Shaping a minibinder for a polymer-forming cytoskeletal protein

The target is a polymer-forming cytoskeletal family protein from Gammaproteobacteria, and the sequence used here may represent a single domain of it. The site lies toward the end of the chain, on a few strands and their connecting loops, where hydrophobic and charged side chains are mixed. No experiments stand behind what follows: all structures and binding effects are computed.

Target sequence: MFKTNKPTQIREGQVDTMIGPQVVIRGDLHFSGGLYIEGRVIGKLVAQDGQPASLTLAENGSIEGEVRAPIVVLNGELNGDVYASERVELAAKARVQGNVHYKVVEMTAGSMLTGRLIHVDAHAAALPSPEALITADALMD

Starting binder, 65 residues: SEEAELILRFERDGRRERRRLRLTEEEDEELNEIIEKNGGAVFSTEAQNEALLRFFEEVERRRAQ

Computed backbone of the complex, before any changes:
Amino acid sequence: MFKTNKPTQIREGQVDTMIGPQVVIRGDLHFSGGLYIEGRVIGKLVAQDGQPASLTLAENGSIEGEVRAPIVVLNGELNGDVYASERVELAAKARVQGNVHYKVVEMTAGSMLTGRLIHVDAHAAALPSPEALITADALMD
Amino acid sequence: SEEAELILRFERDGRRERRRLRLTEEEDEELNEIIEKNGGAVFSTEAQNEALLRFFEEVERRRAQ
Repeated sequence: MFKTNKPTQIREGQVDTMIGPQVVIRGDLHFSGGLYIEGRVIGKLVAQDGQPASLTLAENGSIEGEVRAPIVVLNGELNGDVYASERVELAAKARVQGNVHYKVVEMTAGSMLTGRLIHVDAHAAALPSPEALITADALMD
Repeated sequence: SEEAELILRFERDGRRERRRLRLTEEEDEELNEIIEKNGGAVFSTEAQNEALLRFFEEVERRRAQ
């Protein structure tokens, strides 16, 4: 019995990179694909533009700072702000202090948020303005 | 869709439930007020699930008008 399986897209829960429970990172982490964090990150976690990406924070993991990714799943502690352009999930043991910018938010009973849920307009938040081209094109009358 | 979407997952009467709702900007503010009123959005008890459920039911009632 033989089959070939070739995943072509990132799925929630897929893990391509794991940061183990004894790891402490101070600084910025840029990633794509599925990132699973059991350790501690102090800084910014930023998904690379134009790449499928998801971030999962495990129950024992912690983040102090900013998270920017299409899909963010929180099971642990986050102090700071989240910018999730597609979906954020606050799982039952999630503890978030800060603002969560969301398009779709899923909250499971037991989760805790100290801060605000801020709806993100996909047109305003997802794209930097191409106004540099407009400014040059206008030729400043 | 580009509208805000809120999904609440909880257990009621031994059954797992999942409620989905699209919120207006005003309803998003109401949600944040409920979260703040509950001591910074603690969803650690069944009573706090009920507060969110009542909010969802109220929003659904407004739509049925």

The binder's first strand pairs with the target's backbone from Lys103 to Ala109. Its first helix lies against the target's Tyr102, Arg116 and Leu117, and the following loop runs beside the target's Ser111 to Leu113. Each step makes one or two swaps in the parent sequence, the best binder so far, and is compared with it.

With F43P in step 1, the binder is predicted to rank alongside the parent sequence. The binder's loop residue Phe43 rests on the target's Met107 and Ala109 and forms a backbone hydrogen bond with Ser111. Proline has neither an aromatic ring nor a backbone NH, and it keeps no lasting contact. Since the loss costs nothing evident, these interactions appear dispensable. The parent sequence stays.

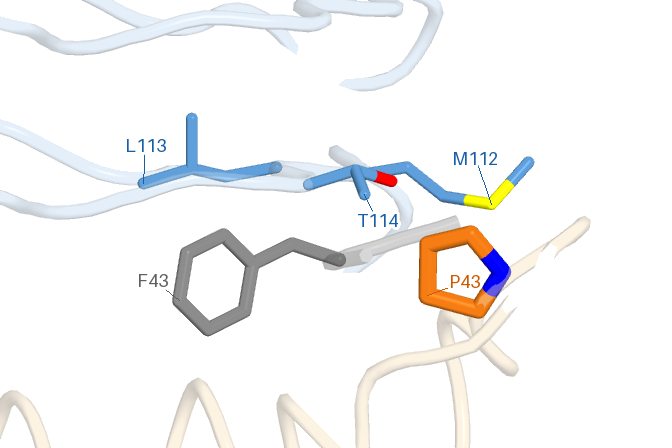
F43P near the target's Met112, Leu113 and Thr114, with the old binder overlaid on the new pose; in the close-ups the old side chain is gray, the new one orange and target residues blue. Throughout, dashed lines are the polar contacts of just the one model drawn; the text follows the consensus of the predictions, so the two can differ.

In step 2, V42W may leave the binder about as potent as the parent sequence, according to the prediction. Valine at this loop position lies against the target's Met112, whereas tryptophan reaches Gly110. Glycine offers no side chain for the large ring to enclose, so one modest contact probably just replaces another. The swap is not kept.

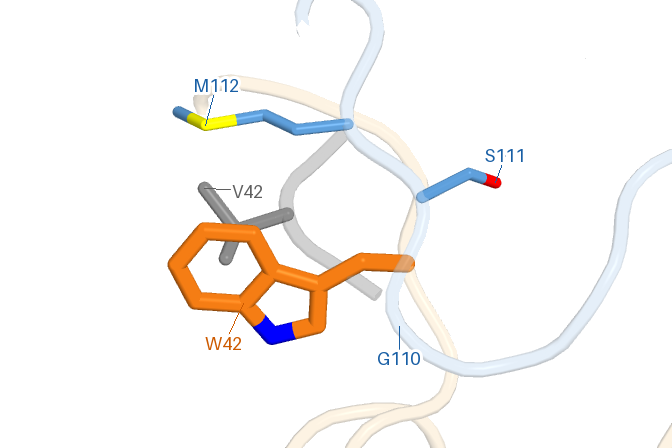
V42W with the target's Gly110, Ser111 and Met112.

Predicted binding after L8I, step 3, is on par with that of the parent sequence. Leu8, in the binder's first strand, leans on the target's Met107. Isoleucine is equally large but branches closer to the backbone, and it only grazes the methionine. A snug fit here seems to matter little, and Leu8 remains.

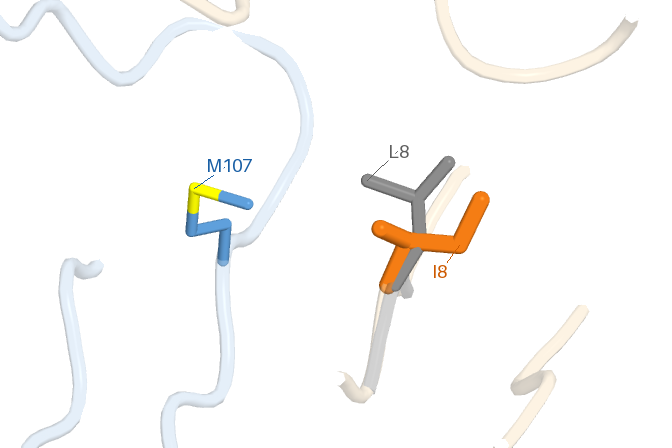
L8I with the target's Met107.

Step 4 combines F43Y and N49W, which in the model probably do not alter affinity. Tyrosine gives up the contacts of the binder's Phe43 and merely brushes the target's Met112 and Thr114. In the binder's second helix, Asn49 has no regular partner, but tryptophan there covers the target's Met107, Thr108 and Ala109. One ring thus occupies roughly the patch another vacates, though their separate effects are unknown. Neither swap is retained.

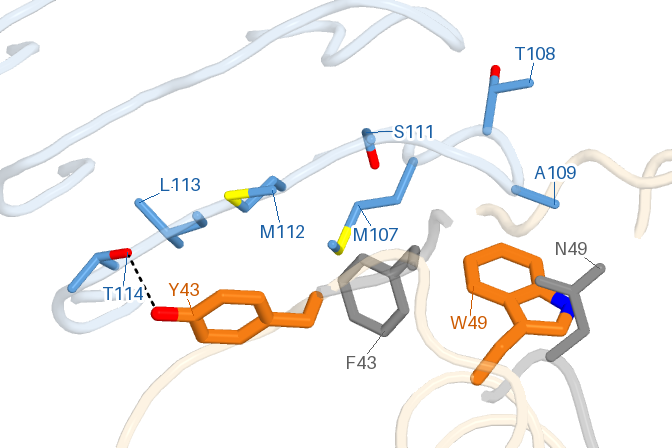
F43Y and N49W with the target's Met107 to Ala109 and Ser111 to Thr114.

If I35F is made, as in step 5, the binder is expected to bind about equally well. Both isoleucine and phenylalanine at this position in the first helix sit against the target's Leu117. Either presumably supplies enough nonpolar surface for that leucine, and the larger ring finds no new partner. Ile35 stays.

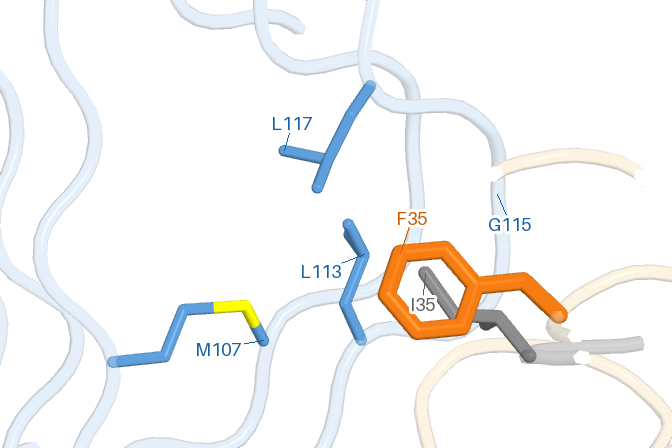
I35F with the target's Met107, Leu113, Gly115 and Leu117.

When step 6 puts S1G and L6I into the binder, predicted affinity holds. Position 1 makes no sustained contact as either serine or glycine. In the first strand, Leu6 only skims the target's Val105 and Met107, while isoleucine settles against Tyr102 and Val105. Meanwhile the binder's Arg9 loses its salt bridge to the target's Glu89. The gain and loss may cancel, and the parent sequence is unchanged.

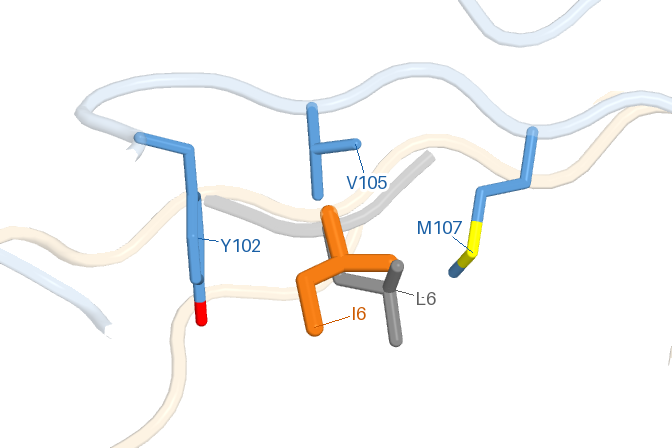
L6I with the target's Tyr102, Val105 and Met107.

With A41V in step 7, the binder likely ranks level with the parent sequence in predicted binding. The binder's loop residue Ala41 touches the target's Leu113 and hydrogen bonds with it, backbone to backbone. Valine preserves the bond but shifts its side-chain contact to the target's Met112. A backbone bond can survive a change of side chain, which may explain the tolerance. The swap is set aside.

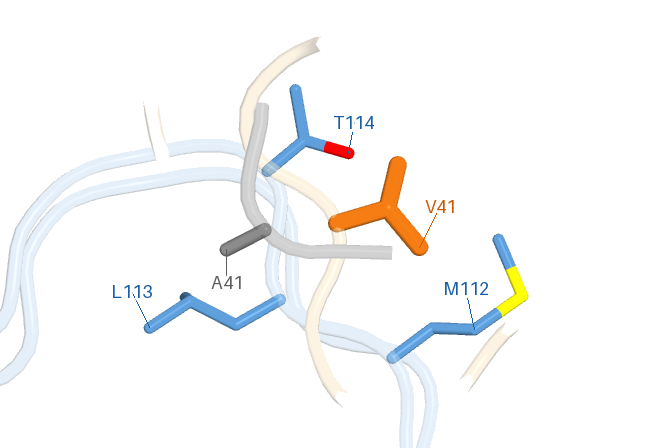
A41V with the target's Met112, Leu113 and Thr114, the old binder overlaid on the new pose.

In step 8, F43H is predicted to leave potency much as it is. The smaller, more polar histidine loses phenylalanine's contacts and makes only a glancing one with the target's Met112, while the binder's Thr45 comes to rest on the target's Gly110. The loop seems able to rearrange without penalty. Phe43 is retained.

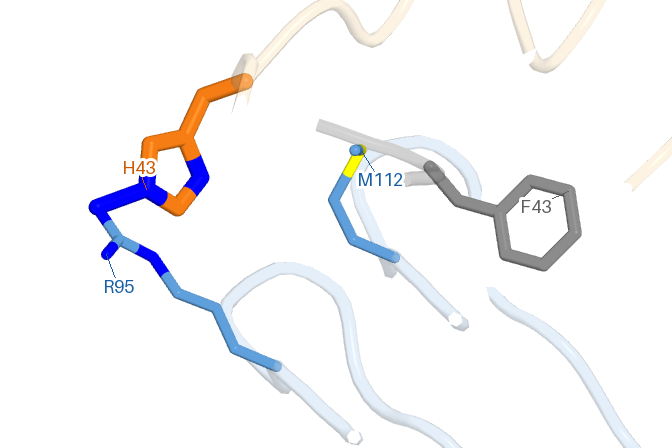
F43H with the target's Arg95 and Met112, the old binder overlaid on the new pose.

After N32L and N49Y in step 9, predicted binding is worse than that of the parent sequence. Asn32, in the binder's first helix, lies against the target's Arg116 and Leu117 and hydrogen bonds to the Leu117 backbone, while the binder's Asn49 has no stable contact. The variant cannot be placed reliably on the target, so its contacts are unknown. Leucine's side chain cannot form that hydrogen bond, a plausible cause, but the tyrosine may share the blame. Both swaps are dropped.

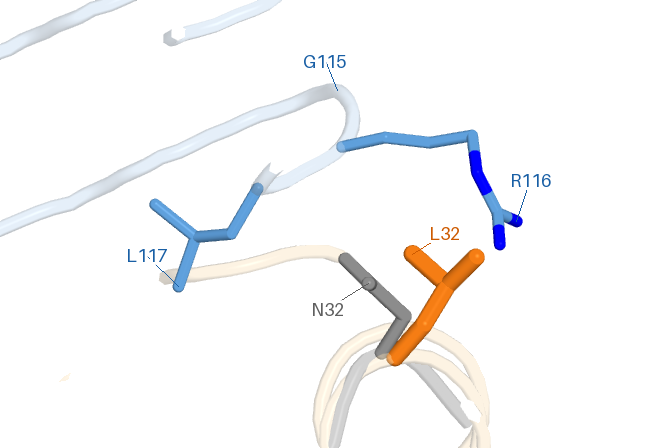
N32L with the target's Gly115, Arg116 and Leu117, the variant overlaid on the earlier design's pose.

By the model's estimate, A41I in step 10 probably does not change affinity. Isoleucine keeps the backbone bond to the target's Leu113, but its side chain meets Met107 in place of Leu113. As with valine, the bond persists and added bulk brings no evident benefit. Ala41 stays.

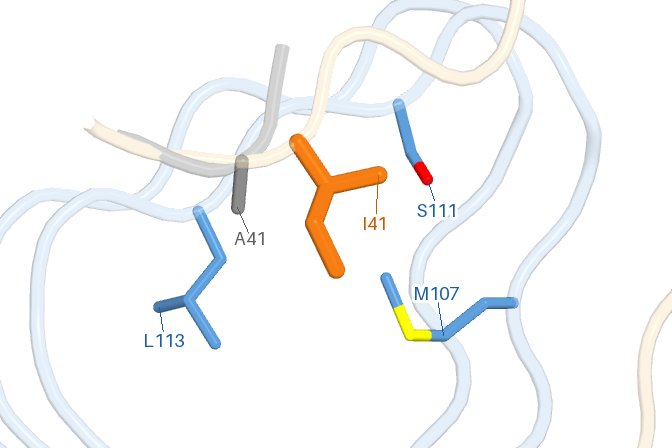
A41I with the target's Met107, Ser111 and Leu113.

If E5V and V42L are made together, as in step 11, the binder is expected to bind better. Like the glutamate before it, the binder's Val5 forms backbone bonds with the target's Lys103 and Val105 and lies against Val104. Valine favors strand conformations and is a good nonpolar neighbor for another valine. In the loop, Leu42 reaches the target's Met107, where Val42 met Met112. Either swap, or both, could account for the gain, and the pair enters the parent sequence.

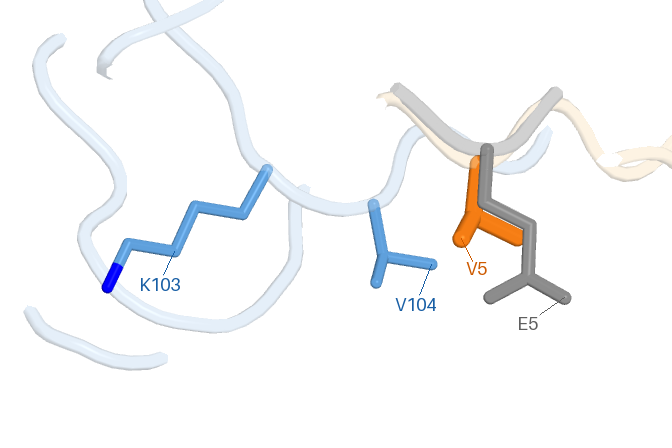
E5V with the target's Lys103 and Val104.

When F43W is introduced in step 12, computed affinity holds steady. In the new parent sequence, Phe43 rests on the target's Met107, Thr108 and Ala109 and has a backbone bond with Gly110. Tryptophan keeps all of this and spreads over the target's Gly110 and Ser111 as well. Yet broader coverage helps no more than the earlier losses hurt, suggesting that this side chain contributes little. The swap is not adopted.

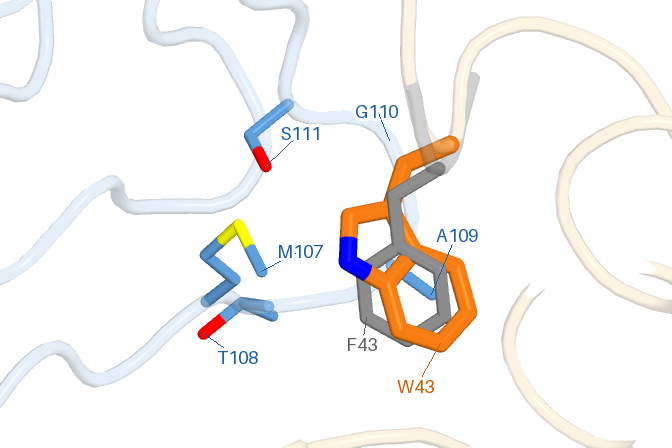
F43W with the target's Met107 through Ser111.

With E3M in step 13, the binder is predicted to rank above the parent sequence. In the loop before the binder's first strand, glutamate and methionine alike make only faint contact with the target's Lys103 and His119. The swap removes a negative charge, but the contacts do not explain the improvement. Met3 is carried forward.

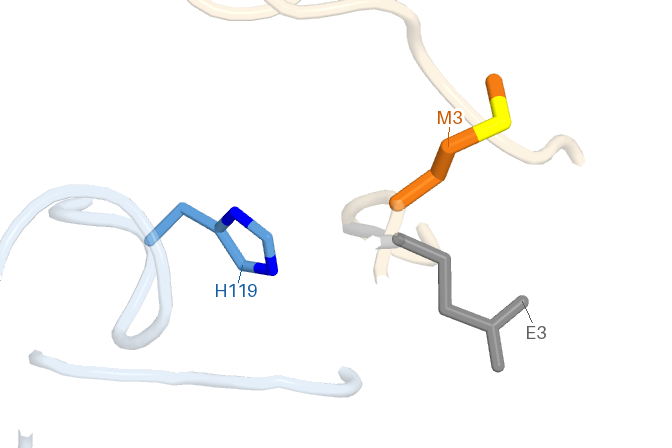
E3M with the target's His119.

In step 14, A4I may render the binder far less potent, the prediction indicates. Ala4, in the binder's first strand, fits against the target's Tyr102 and His119, and its backbone hydrogen bonds to His119. Isoleucine touches both rings but loses the bond. The backbone bonds from the binder's Glu2 to the target's His119 and from its Val5 to the target's Lys103 also disappear, although the binder's Leu6 gains contact with the target's Val105 and Met107. The branched side chain probably needs too much room and pries this end of the strand away. Ala4 stays.

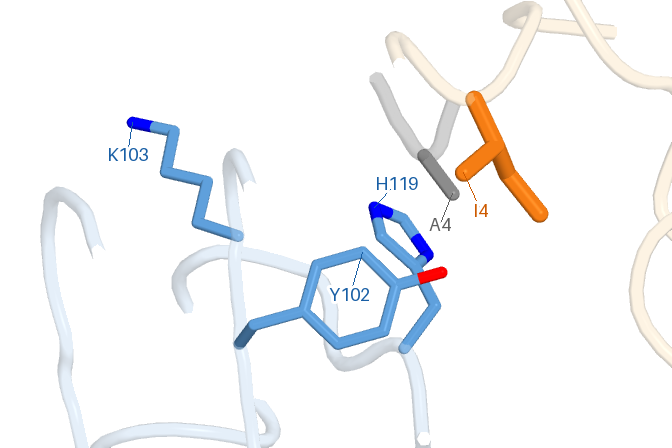
A4I with the target's Tyr102, Lys103 and His119.

Predicted binding after D28Q and N32M, step 15, falls below that of the parent sequence. In the first helix, Asp28 hydrogen bonds to the target's Tyr102, whereas the longer glutamine lies against His119 without that bond. Methionine keeps Asn32's contact with the target's Arg116 and Leu117 but cannot replace its bond to the Leu117 backbone. The binder's Glu2 also loses its bond to the target's His119, while its Leu6 gains contact with the target's Met107. Lost hydrogen bonds are a likely cause, though the swaps cannot be judged separately. Neither is kept.

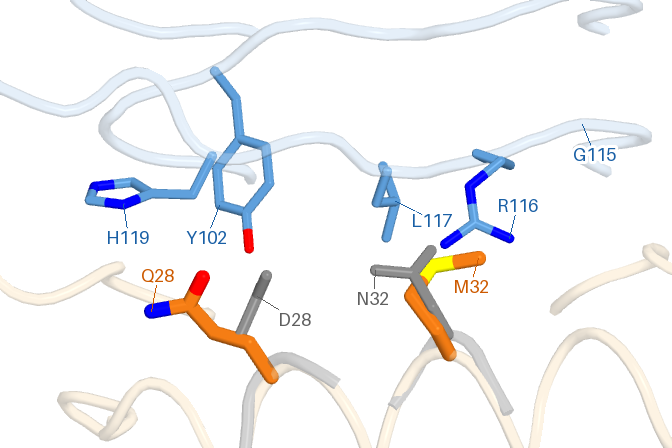
D28Q and N32M with the target's Tyr102, Gly115, Arg116, Leu117 and His119.

According to the model, L6K in step 16 probably lowers affinity sharply. Leu6 only lightly touches the target's Val105, while lysine presses against Val105 and Tyr102 and hydrogen bonds to the tyrosine. However, the binder's Glu2 and Val5 lose their backbone bonds to the target's His119 and Lys103, respectively, and its Ile35 leaves the target's Leu117. Since isoleucine was tolerated here, the likely problem is a long, charged side chain in largely nonpolar surroundings. Leu6 remains.

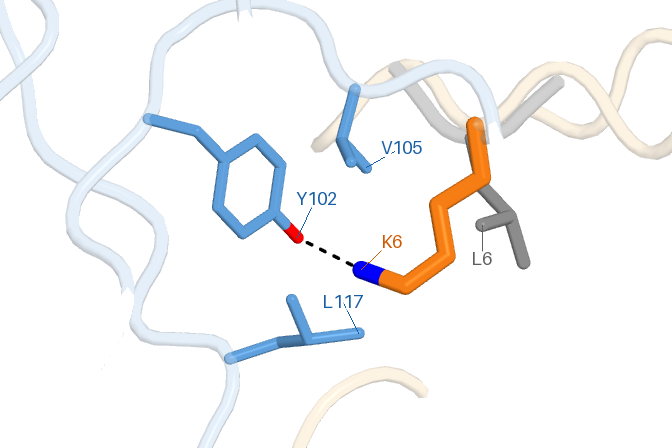
L6K with the target's Tyr102, Val105 and Leu117.

If D28N is made, as in step 17, the binder is expected to bind the target better. Asparagine keeps aspartate's hydrogen bond to the target's Tyr102 and adds one to the Leu117 backbone, and the binder's Glu25 now hydrogen bonds to the target's His119. The amide has nearly the shape of the carboxylate but can donate hydrogen bonds, which probably lets it serve both partners. The longer glutamine, tried with N32M, made neither bond. Asn28 joins the parent sequence.

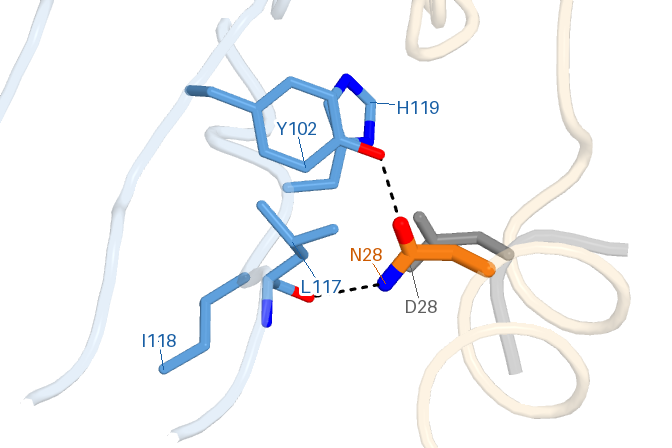
D28N with the target's Tyr102, Leu117, Ile118 and His119.

When step 18 puts E25D and S44L into the binder, predicted affinity falls. In the first helix, aspartate is apparently too short to keep Glu25's hydrogen bond and only brushes the target's His119. In the loop, Ser44 skims the target's Gly110, Ser111 and Met112, while leucine settles on Gly110. The binder's Phe43 loses its contact with the target's Thr108 and its backbone bond with Gly110. Either swap could be responsible, and both are discarded.

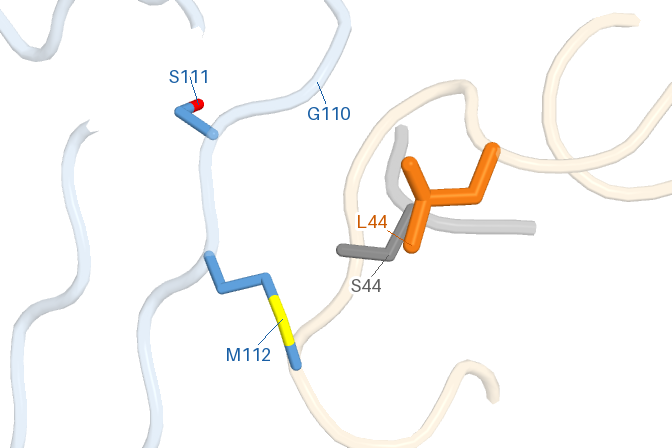
S44L with the target's Gly110, Ser111 and Met112.

The best design overall carries E3M, E5V, D28N and V42L. It ranks far above the starting binder in predicted binding, and its interface is modelled with confidence.

Final binder: SEMAVLILRFERDGRRERRRLRLTEEENEELNEIIEKNGGALFSTEAQNEALLRFFEEVERRRAQ

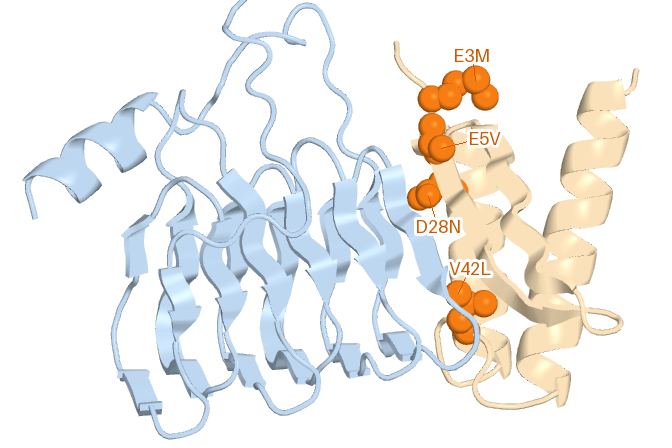
The final complex, with the target pale blue, the binder pale orange and side chains that differ from the start shown as orange spheres.

For this target, the predictions favor a strand that pairs with its backbone at Lys103, Val105, Met107 and Ala109 through binder positions 5, 7 and 9. They favor a small residue at binder position 4, beside the target's Tyr102 and His119, and a nonpolar one at position 6. The binder's Arg9 and Arg18 complement the target's Glu106, with Arg9 also reaching Glu89, though neither arginine was varied. Met3 is preferred for reasons that remain unclear, and Val5 and Leu42 are supported as a pair.

Along the binder's helix, the predictions favor short amides at positions 28 and 32 that hydrogen bond to the target's Leu117 backbone, with hydrophobic residues at 31 and 35 covering its side chain. The binder's Glu25 reaches the target's His119 and its Glu29 pairs with the target's Arg116; the case for Glu25 and Asn32 rests on paired swaps. Binder positions 41 and 43 accept varied side chains, with no predicted reward for extra bulk. The clearest things to avoid are a bulky branched residue at position 4 and lysine at position 6, each of which keeps or adds local contacts while the backbone bonds nearby are lost.